The target, a YcgL domain-containing protein (WQ56_16650) from Pseudomonadota: MHAYVYKSQRKADTYVYLAARDAFDVLPAPLRAELGALAFVLDVALTPDRRLARENPAHVRENLQAQGFHLQMPPRAAADPLTEDWSGDA

The starting binder, a nanobody (VHH): ELQLVESGGGLVQAGGSLTVSCAASGRTILIFLMGWSRQAPGKERELVAVIDLNGRKKYADTVKGRFTISRDNAKNTLYLQMNSLKPEDTAMYYCAAHDFFLGGKYYWGQGTQVTVSG

Folding the sequences together gives this model.
Amino acid sequence: MHAYVYKSQRKADTYVYLAARDAFDVLPAPLRAELGALAFVLDVALTPDRRLARENPAHVRENLQAQGFHLQMPPRAAADPLTEDWSGDA
Amino acid sequence: ELQLVESGGGLVQAGGSLTVSCAASGRTILIFLMGWSRQAPGKERELVAVIDLNGRKKYADTVKGRFTISRDNAKNTLYLQMNSLKPEDTAMYYCAAHDFFLGGKYYWGQGTQVTVSG
């Protein structure tokens, strides 16, 4: 399985993996709008022994098979985003 | 703006099951980090379950294996399926959203009460 990697030009440190080159239509329209322009970075073969710097390759493969894309978010946003501000009352 | 309304809470016997729902309006939930939190009387609010923008799920250790978070993007609704309920699961359950793209704003619902009788 190959992944085609794109960098969001609007949101820092945010990348999108696609199962097919330039297949942006698999992205839900609201998500595509938030990501803005997507610049191609590289393609990568997701072999069983492939390592990625910040992502679990198995999760990437699962998401590409299930929905055609995988969103790589900055580490802080992916780690535990909902636990830090639960004290904000209205 | 995103609005969140919980429903489906109620009284249930220990060992029973219950599903709570969070109907969202104003914006699509697919661009938010979504979660369920709960607060029992006299205790601090605690995170129960989270689903991220890829659909990846995380759970508090106290509910792992018993609770399942899910979302239906077409219905713009978040769910929490609660199985094998215990009296200590009694709490007000809140739907929450974190706007990853727009500076980390949080949205909260009004809550739905779940009471587990033993």

The site included a helical stretch of the target bearing Pro30, Leu31, Glu34 and Leu35, a strand around Leu71, and a long loop running from Met73 past Trp86. The nanobody's CDR1 lay against the helical stretch, CDR2 met the strand and target His59, and CDR3 reached target Lys11, the helix and the loop. Framework residues also touched the loop.

All structures here were modeled, so every effect on binding is a prediction and not a measurement. Numbering is sequential along each chain and follows no antibody scheme. Each round started from the best design so far, called the template.

Round 1 made p.Leu30Asn in CDR1, which was predicted to impair binding. Binder Leu30 had rested against target Pro28, Pro30 and Leu31, a nonpolar patch. An amide of similar size probably gains little there in exchange for shedding its water, although the variant could not be placed reliably enough to check. Leucine stayed.

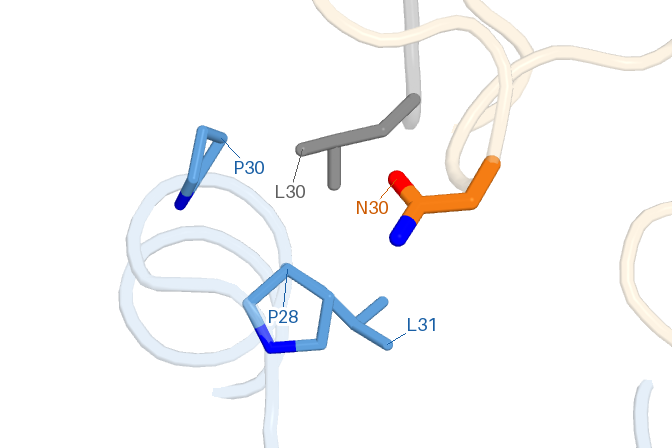
Binder p.Leu30Asn beside target Pro28, Pro30 and Leu31, with the old side chain in gray, the new one in orange and target residues in blue. Throughout, dashed lines are the polar contacts of just the one model drawn; the text counts only contacts that most of the models share.

In round 2, p.Leu53Val/p.Asn54His in CDR2 gave a predicted loss. Both original residues had contacted target Leu71, and Asn54 had also hydrogen-bonded to its backbone. Valine has less reach than leucine, and histidine holds its polar atoms differently from asparagine, so either could have loosened the hold on the strand. No dependable model of the complex emerged, and the pair was dropped.

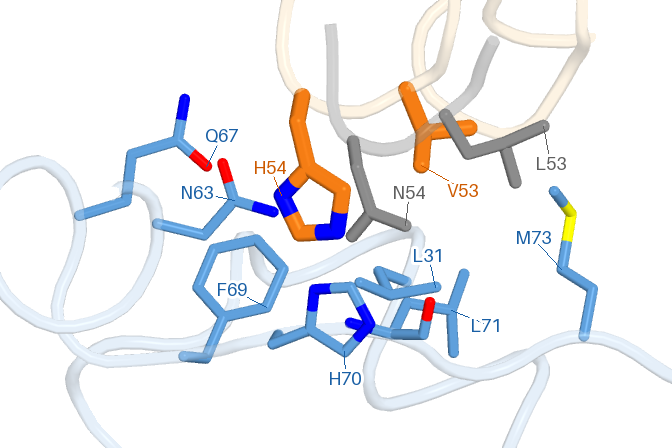
Binder p.Leu53Val/p.Asn54His with target residues including Gln67, Phe69, Leu71 and Met73.

Round 3 combined p.Arg27Lys/p.Leu102Asp and was predicted to improve binding. In CDR1, Arg27 had formed a salt bridge with target Glu34, which Lys27 did not maintain. In CDR3, neither leucine nor aspartate at 102 had a consistent partner on the target. These contacts did not explain the gain. Replacing an unused hydrophobic side chain with a charged one may have helped, but neither mutation was tested alone. Both entered the template.

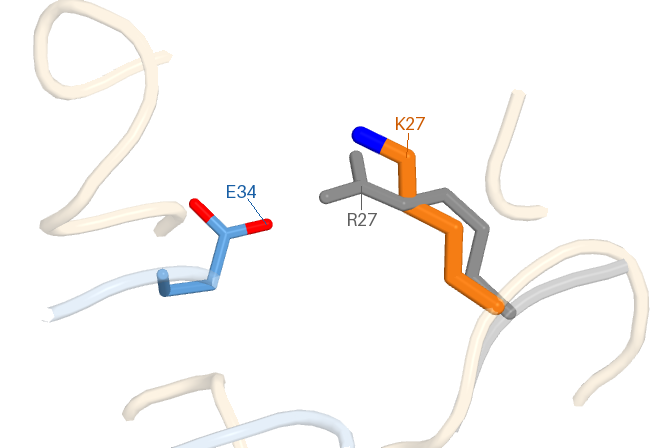
Binder p.Arg27Lys next to target Glu34.

The round 4 variant, p.Leu53Phe, was expected to be a weaker binder. The ring kept this CDR2 position's contact with target Leu71 and added Met73, which binder Leu33 now touched as well. The extra contact evidently did not mean a better fit, perhaps because a rigid aromatic ring sits less comfortably here than leucine. The template kept Leu53.

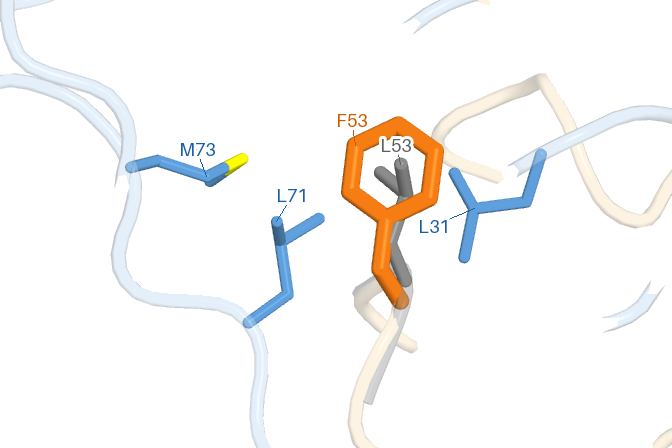
Binder p.Leu53Phe among target Leu31, Leu71 and Met73.

Round 5 introduced p.Thr28Ser in CDR1, for a predicted gain. Serine lacks threonine's methyl group but lay against target Pro30 just the same. The differences appeared elsewhere: binder Val50 met target Pro81, and binder Lys58 formed a salt bridge with target Asp80. Removing the branch may have let the nanobody settle better against the long loop. Ser28 was carried forward.

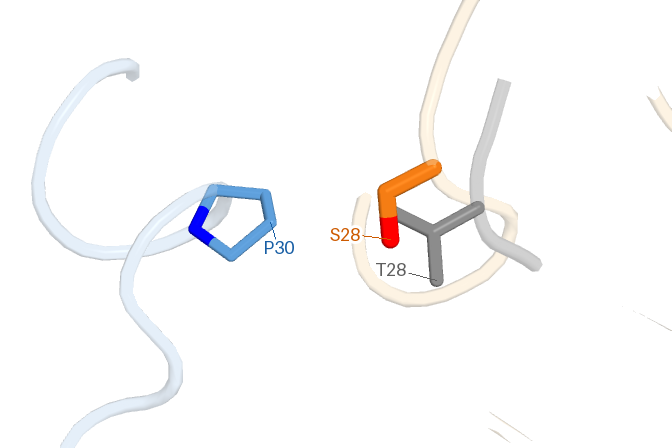
Binder p.Thr28Ser against target Pro30.

Round 6 tried p.Met34Thr/p.Phe101Val, and the predicted loss was large. In CDR3, Phe101 had spanned target Lys11, Leu31, Glu34 and Leu35, whereas valine reached only Lys11. CDR1 position 34 merely grazed the target, at Trp86 before and Leu82 after. The nanobody also shifted, bringing its His98 to target Asp80 and taking its Leu33 off target Pro81 and Trp86. Losing the ring's reach to the helix was a plausible cause, though the pairing left that unproven. Neither mutation was kept.

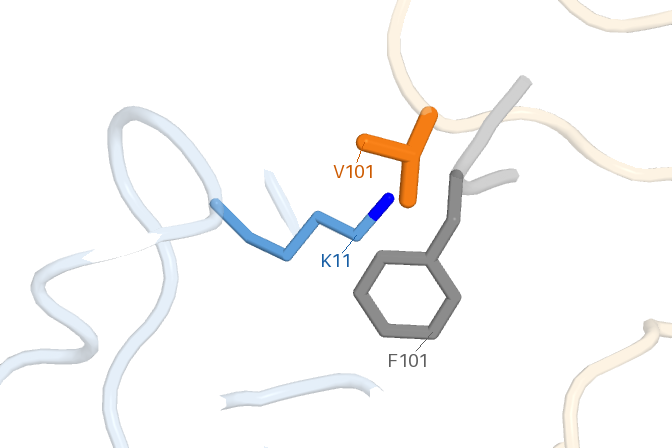
Binder p.Phe101Val near target Lys11, with the old binder superimposed on the new pose.

In round 7, p.Asn54Asp was predicted to impair binding severely. In the template, this CDR2 asparagine hydrogen-bonded to the backbone of target Leu71 and made a backbone hydrogen bond with target Gln67. Aspartate has nearly the same shape, but its side chain is charged and cannot donate a hydrogen bond. That suggested the strand needs the amide, although the variant gave no trustworthy structure to inspect. Asn54 remained.

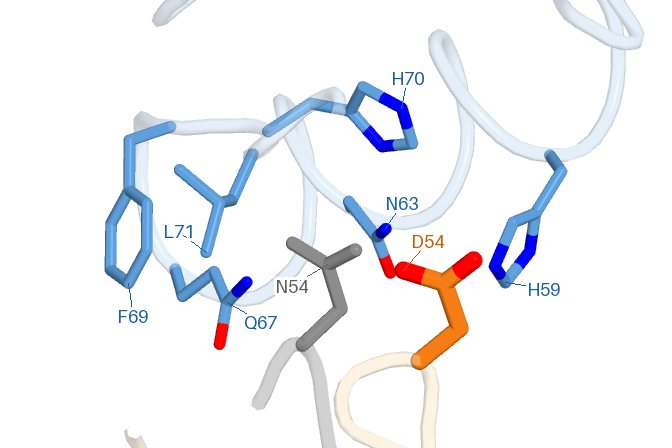
Binder p.Asn54Asp with target His59, Asn63, Gln67, Phe69, His70 and Leu71.

Round 8, p.Arg56Lys in CDR2, left predicted binding about the same. Arginine had leaned on target His59 and formed a salt bridge with Glu62, while the shorter lysine only brushed His59. Binder Val50 and Phe100 also lost touch with target Pro81 and Ala77, respectively. The salt bridge apparently added little, as is common where water competes for the charges. The template did not change.

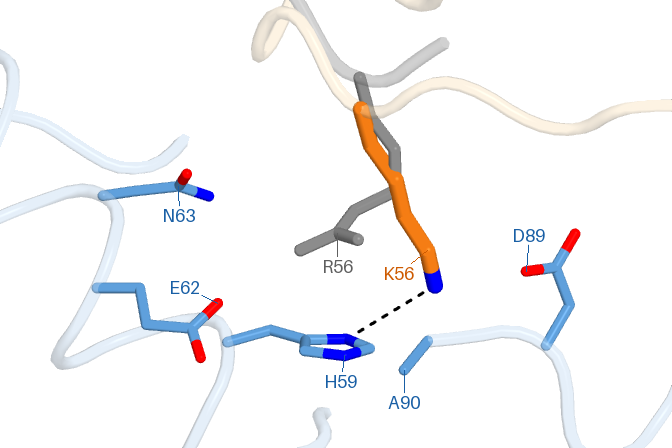
Binder p.Arg56Lys near target residues including His59, Glu62 and Asn63.

With p.Ile31Met/p.Lys58Glu, the round 9 design was expected to be a much weaker binder. In CDR1, methionine stayed on target Glu34 but traded target Pro30 for Leu31. In CDR2, glutamate still touched target Leu82 but lost lysine's salt bridge to Asp80. Binder Phe101 also came away from target Leu35. A negative charge beside the acidic target loop may have been repelled, though methionine could have contributed too. Both were discarded.

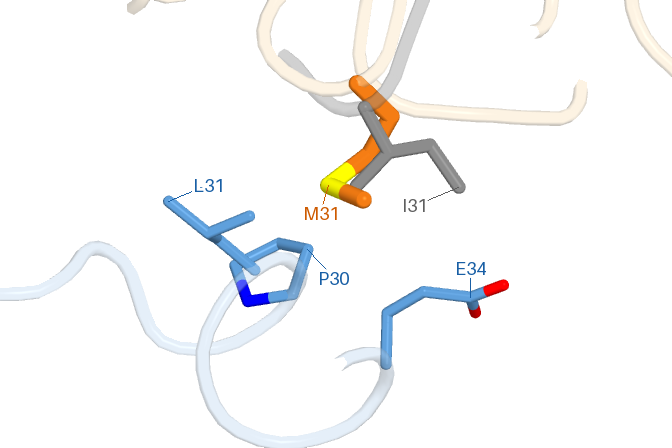
Binder p.Ile31Met beside target Pro30, Leu31 and Glu34.

Round 10 paired p.Leu33Glu/p.Phe100Trp, with no clear change in predicted binding. CDR1 position 33 gave up nonpolar contact with target Pro81 and Trp86 for a salt bridge with Arg76. In CDR3, tryptophan kept target Met73 and Pro74, lost Ala77 and added Lys11 and Thr14. The nanobody moved, separating its Val50 and Lys58 from the target loop. New and lost interactions may have roughly canceled, and the template stood.

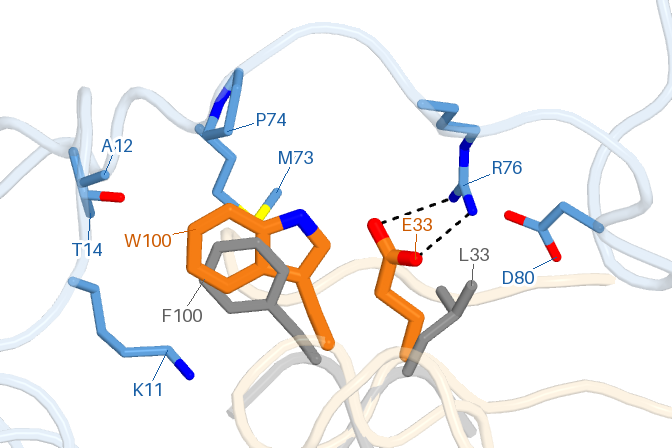
Binder p.Leu33Glu/p.Phe100Trp with target residues including Lys11, Thr14, Met73, Pro74 and Arg76.

Round 11 tested p.Ile31Leu, which was predicted to be about neutral. Like methionine earlier, leucine contacted target Leu31 and Glu34 in place of Pro30 and Glu34. Binder Phe101 lost target Leu31, while binder Asn54 picked up Asn63. This CDR1 position seemed to tolerate some reshaping of its aliphatic side chain, but isoleucine was retained.

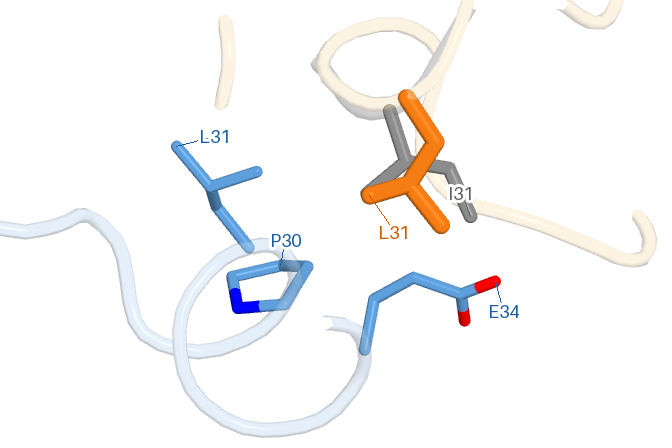
Binder p.Ile31Leu against target Pro30, Leu31 and Glu34.

In round 12, p.Met34Tyr/p.Arg56Thr brought a predicted loss. Tyrosine at 34 skimmed target Trp86, much as methionine had. Threonine at 56 gave up target His59 and Glu62 for a glancing contact with Asn63. The binding orientation changed, and binder Lys58 left target Leu82. Either the short side chain at 56 or the extra bulk at 34 could have been responsible, and neither was adopted.

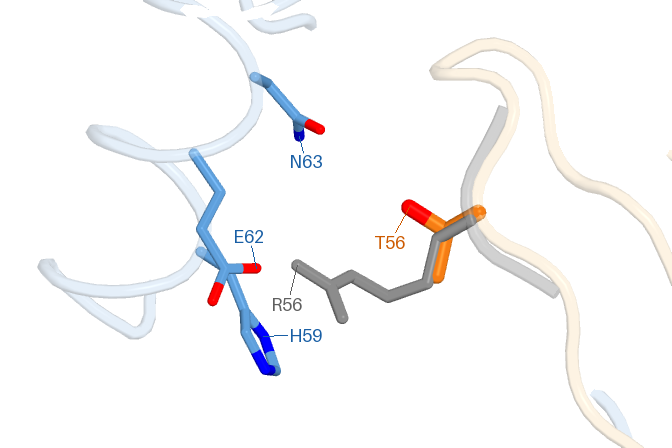
Binder p.Arg56Thr with target His59, Glu62 and Asn63.

Round 13 made p.Ser28Thr/p.Leu33Tyr in CDR1 and was predicted to impair binding greatly. Position 28 still touched target Pro30, but tyrosine at 33 met target Met73 and Thr83 instead of Pro81 and Trp86. The nanobody was repositioned, losing the backbone hydrogen bond from its Asn54 to target Gln67 and the salt bridge from its Lys58 to Asp80. Threonine at 28 had already proved less favorable in the models, and the bulky ring may have added to that cost. The template was unchanged.

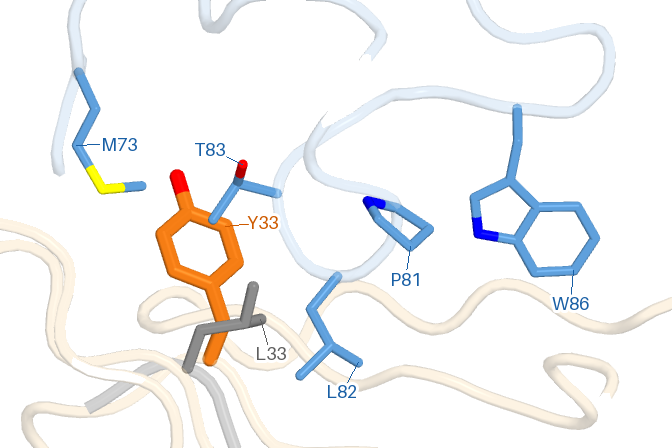
Binder p.Leu33Tyr among target Met73, Pro81, Leu82, Thr83 and Trp86.

Round 14, p.Lys58Asn, made little difference to predicted binding. Asparagine lost both the salt bridge to target Asp80 and the contact with Leu82, and found no lasting replacement. Those interactions therefore looked dispensable, which suggested that round 9 had suffered from something beyond a missing salt bridge, such as the reversed charge or the methionine. Lys58 stayed.

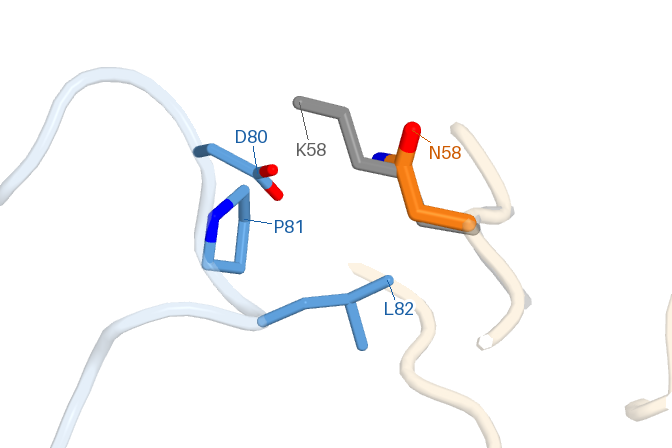
Binder p.Lys58Asn beside target Asp80, Pro81 and Leu82.

The round 15 design, carrying p.Phe100Val in CDR3, was expected to be a stronger binder. Phenylalanine had covered target Met73, Pro74 and Ala77, while valine touched only Met73. However, binder Asp52 now reached Met73 too, and binder Phe101 gained target Pro74 while releasing Leu31. The smaller side chain may have made room for its neighbors to close in on the loop. Val100 joined the template.

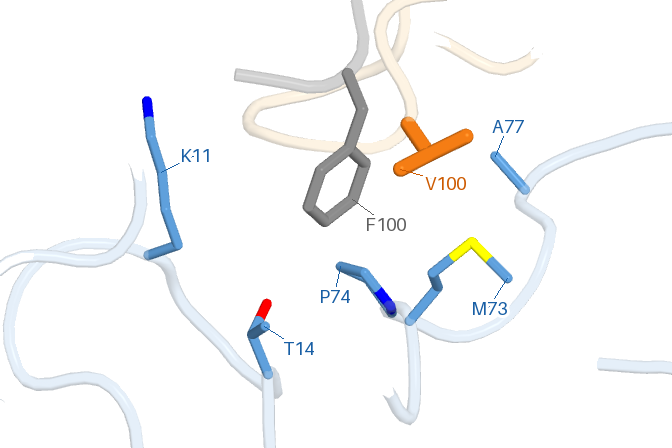
Binder p.Phe100Val with target Lys11, Thr14, Met73, Pro74 and Ala77.

In round 16, p.Phe101Tyr produced a large predicted loss. Tyrosine preserved the contacts with target Lys11, Thr14 and Pro74 but lost Glu34 and Leu35. The only chemical difference is a hydroxyl at the ring's tip, which probably could not be accommodated against the helix. Valine at this position had also lost the helix in round 6. Phenylalanine was kept.

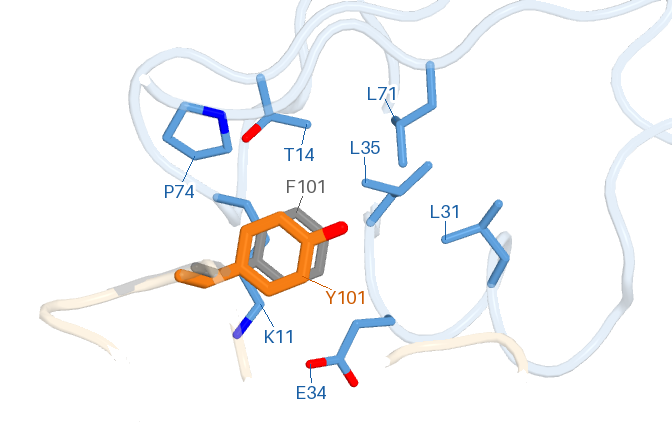
Binder p.Phe101Tyr among target residues including Lys11, Thr14, Glu34, Leu35 and Pro74.

Round 17 introduced p.Ile51Thr in CDR2, which was predicted to impair binding. Neither residue made a persistent contact with the target. Elsewhere, binder Arg56 lost a hydrogen bond to target His59, and binder Leu30 gained contact with target Pro30. The effect was presumably indirect, since an isoleucine here often faces the nanobody's core and supports CDR2. The mutation was dropped.

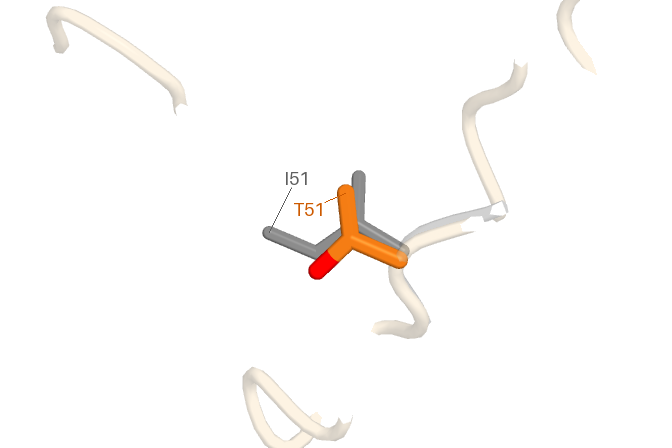
Binder p.Ile51Thr, with no target residue near enough to be shown.

Round 18 combined p.Ile31Ala/p.Asp52Val, giving what was expected to be a far weaker binder. Binder Ile31 had lain against target Pro30 and Glu34, and binder Asp52 against target Met73. Alanine would remove most of the first contact, while valine would put a branched, nonpolar group into CDR2. The variant's placement was too uncertain to show what happened, so neither mutation could be singled out. Both were set aside.

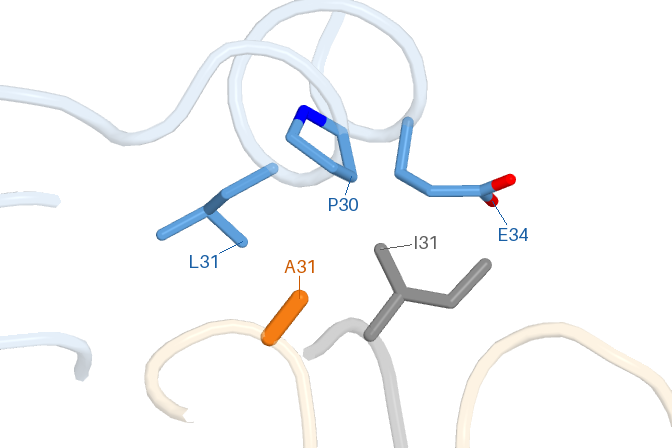
Binder p.Ile31Ala near target Pro30, Leu31 and Glu34.

Round 19 tried p.Asn54Tyr/p.Lys58Glu, with a steep predicted loss. Binder Asn54 had nestled against target Asn63 and Leu71, hydrogen-bonding to Gln67 and Leu71, while Lys58 in this template rested on target Trp86. No reliable arrangement was found for the variant. Tyrosine was probably unable to reproduce the small amide's bonding, and glutamate again brought negative charge toward an acidic loop. The template stayed as it was.

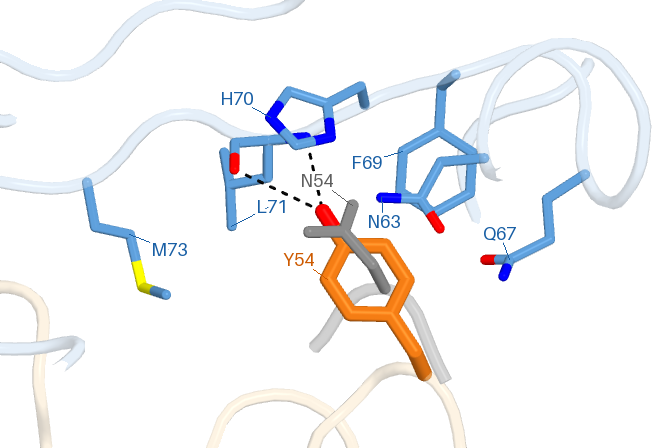
Binder p.Asn54Tyr with target Asn63, Gln67, Phe69, His70, Leu71 and Met73.

The best design of the series was the round 15 template, which differed from the start by p.Arg27Lys/p.Thr28Ser/p.Phe100Val/p.Leu102Asp. It was expected to be a much stronger binder than the start, and its interface was modeled with confidence. In that model, binder Asp102 formed a salt bridge with target Lys11, a contact that had not been stable when the mutation first entered.

Its sequence: ELQLVESGGGLVQAGGSLTVSCAASGKSILIFLMGWSRQAPGKERELVAVIDLNGRKKYADTVKGRFTISRDNAKNTLYLQMNSLKPEDTAMYYCAAHDVFDGGKYYWGQGTQVTVSG

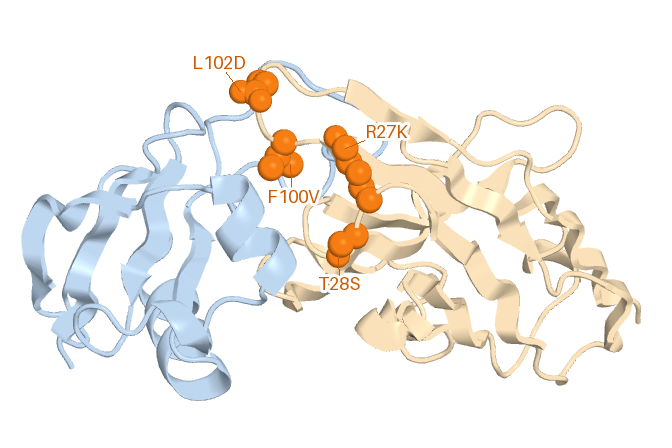
The whole final complex, with the target in pale blue, the binder in pale orange and the side chains that differ from the start as orange spheres.

Overall, the predictions favored two precise fits on the binder. One was asparagine at 54, offering a neutral amide to the backbone of target Leu71. The other was phenylalanine at 101, reaching from target Lys11 and Pro74 across to Glu34 and Leu35. Even their close relatives, aspartate and tyrosine, brought large predicted losses.

Around these, the models preferred moderately sized aliphatic residues on the binder: Leu30 by target Pro28, isoleucine or leucine at 31 on the helix, Leu53 on target Leu71 and Met73, and Ile51 as likely support for CDR2. Smaller side chains did better at binder positions 28 and 100, where serine and valine were favored, and Lys27 and Asp102 were favored as a pair. The salt bridges from binder Arg56 and Lys58 appeared optional.

The predictions argued against a polar residue at binder position 30 or 51 and an aromatic ring at 53. Glutamate at 58, tyrosine at 33, threonine at 56, alanine or methionine at 31, valine at 52 and replacements for Met34 also looked risky, although each was seen only alongside another mutation.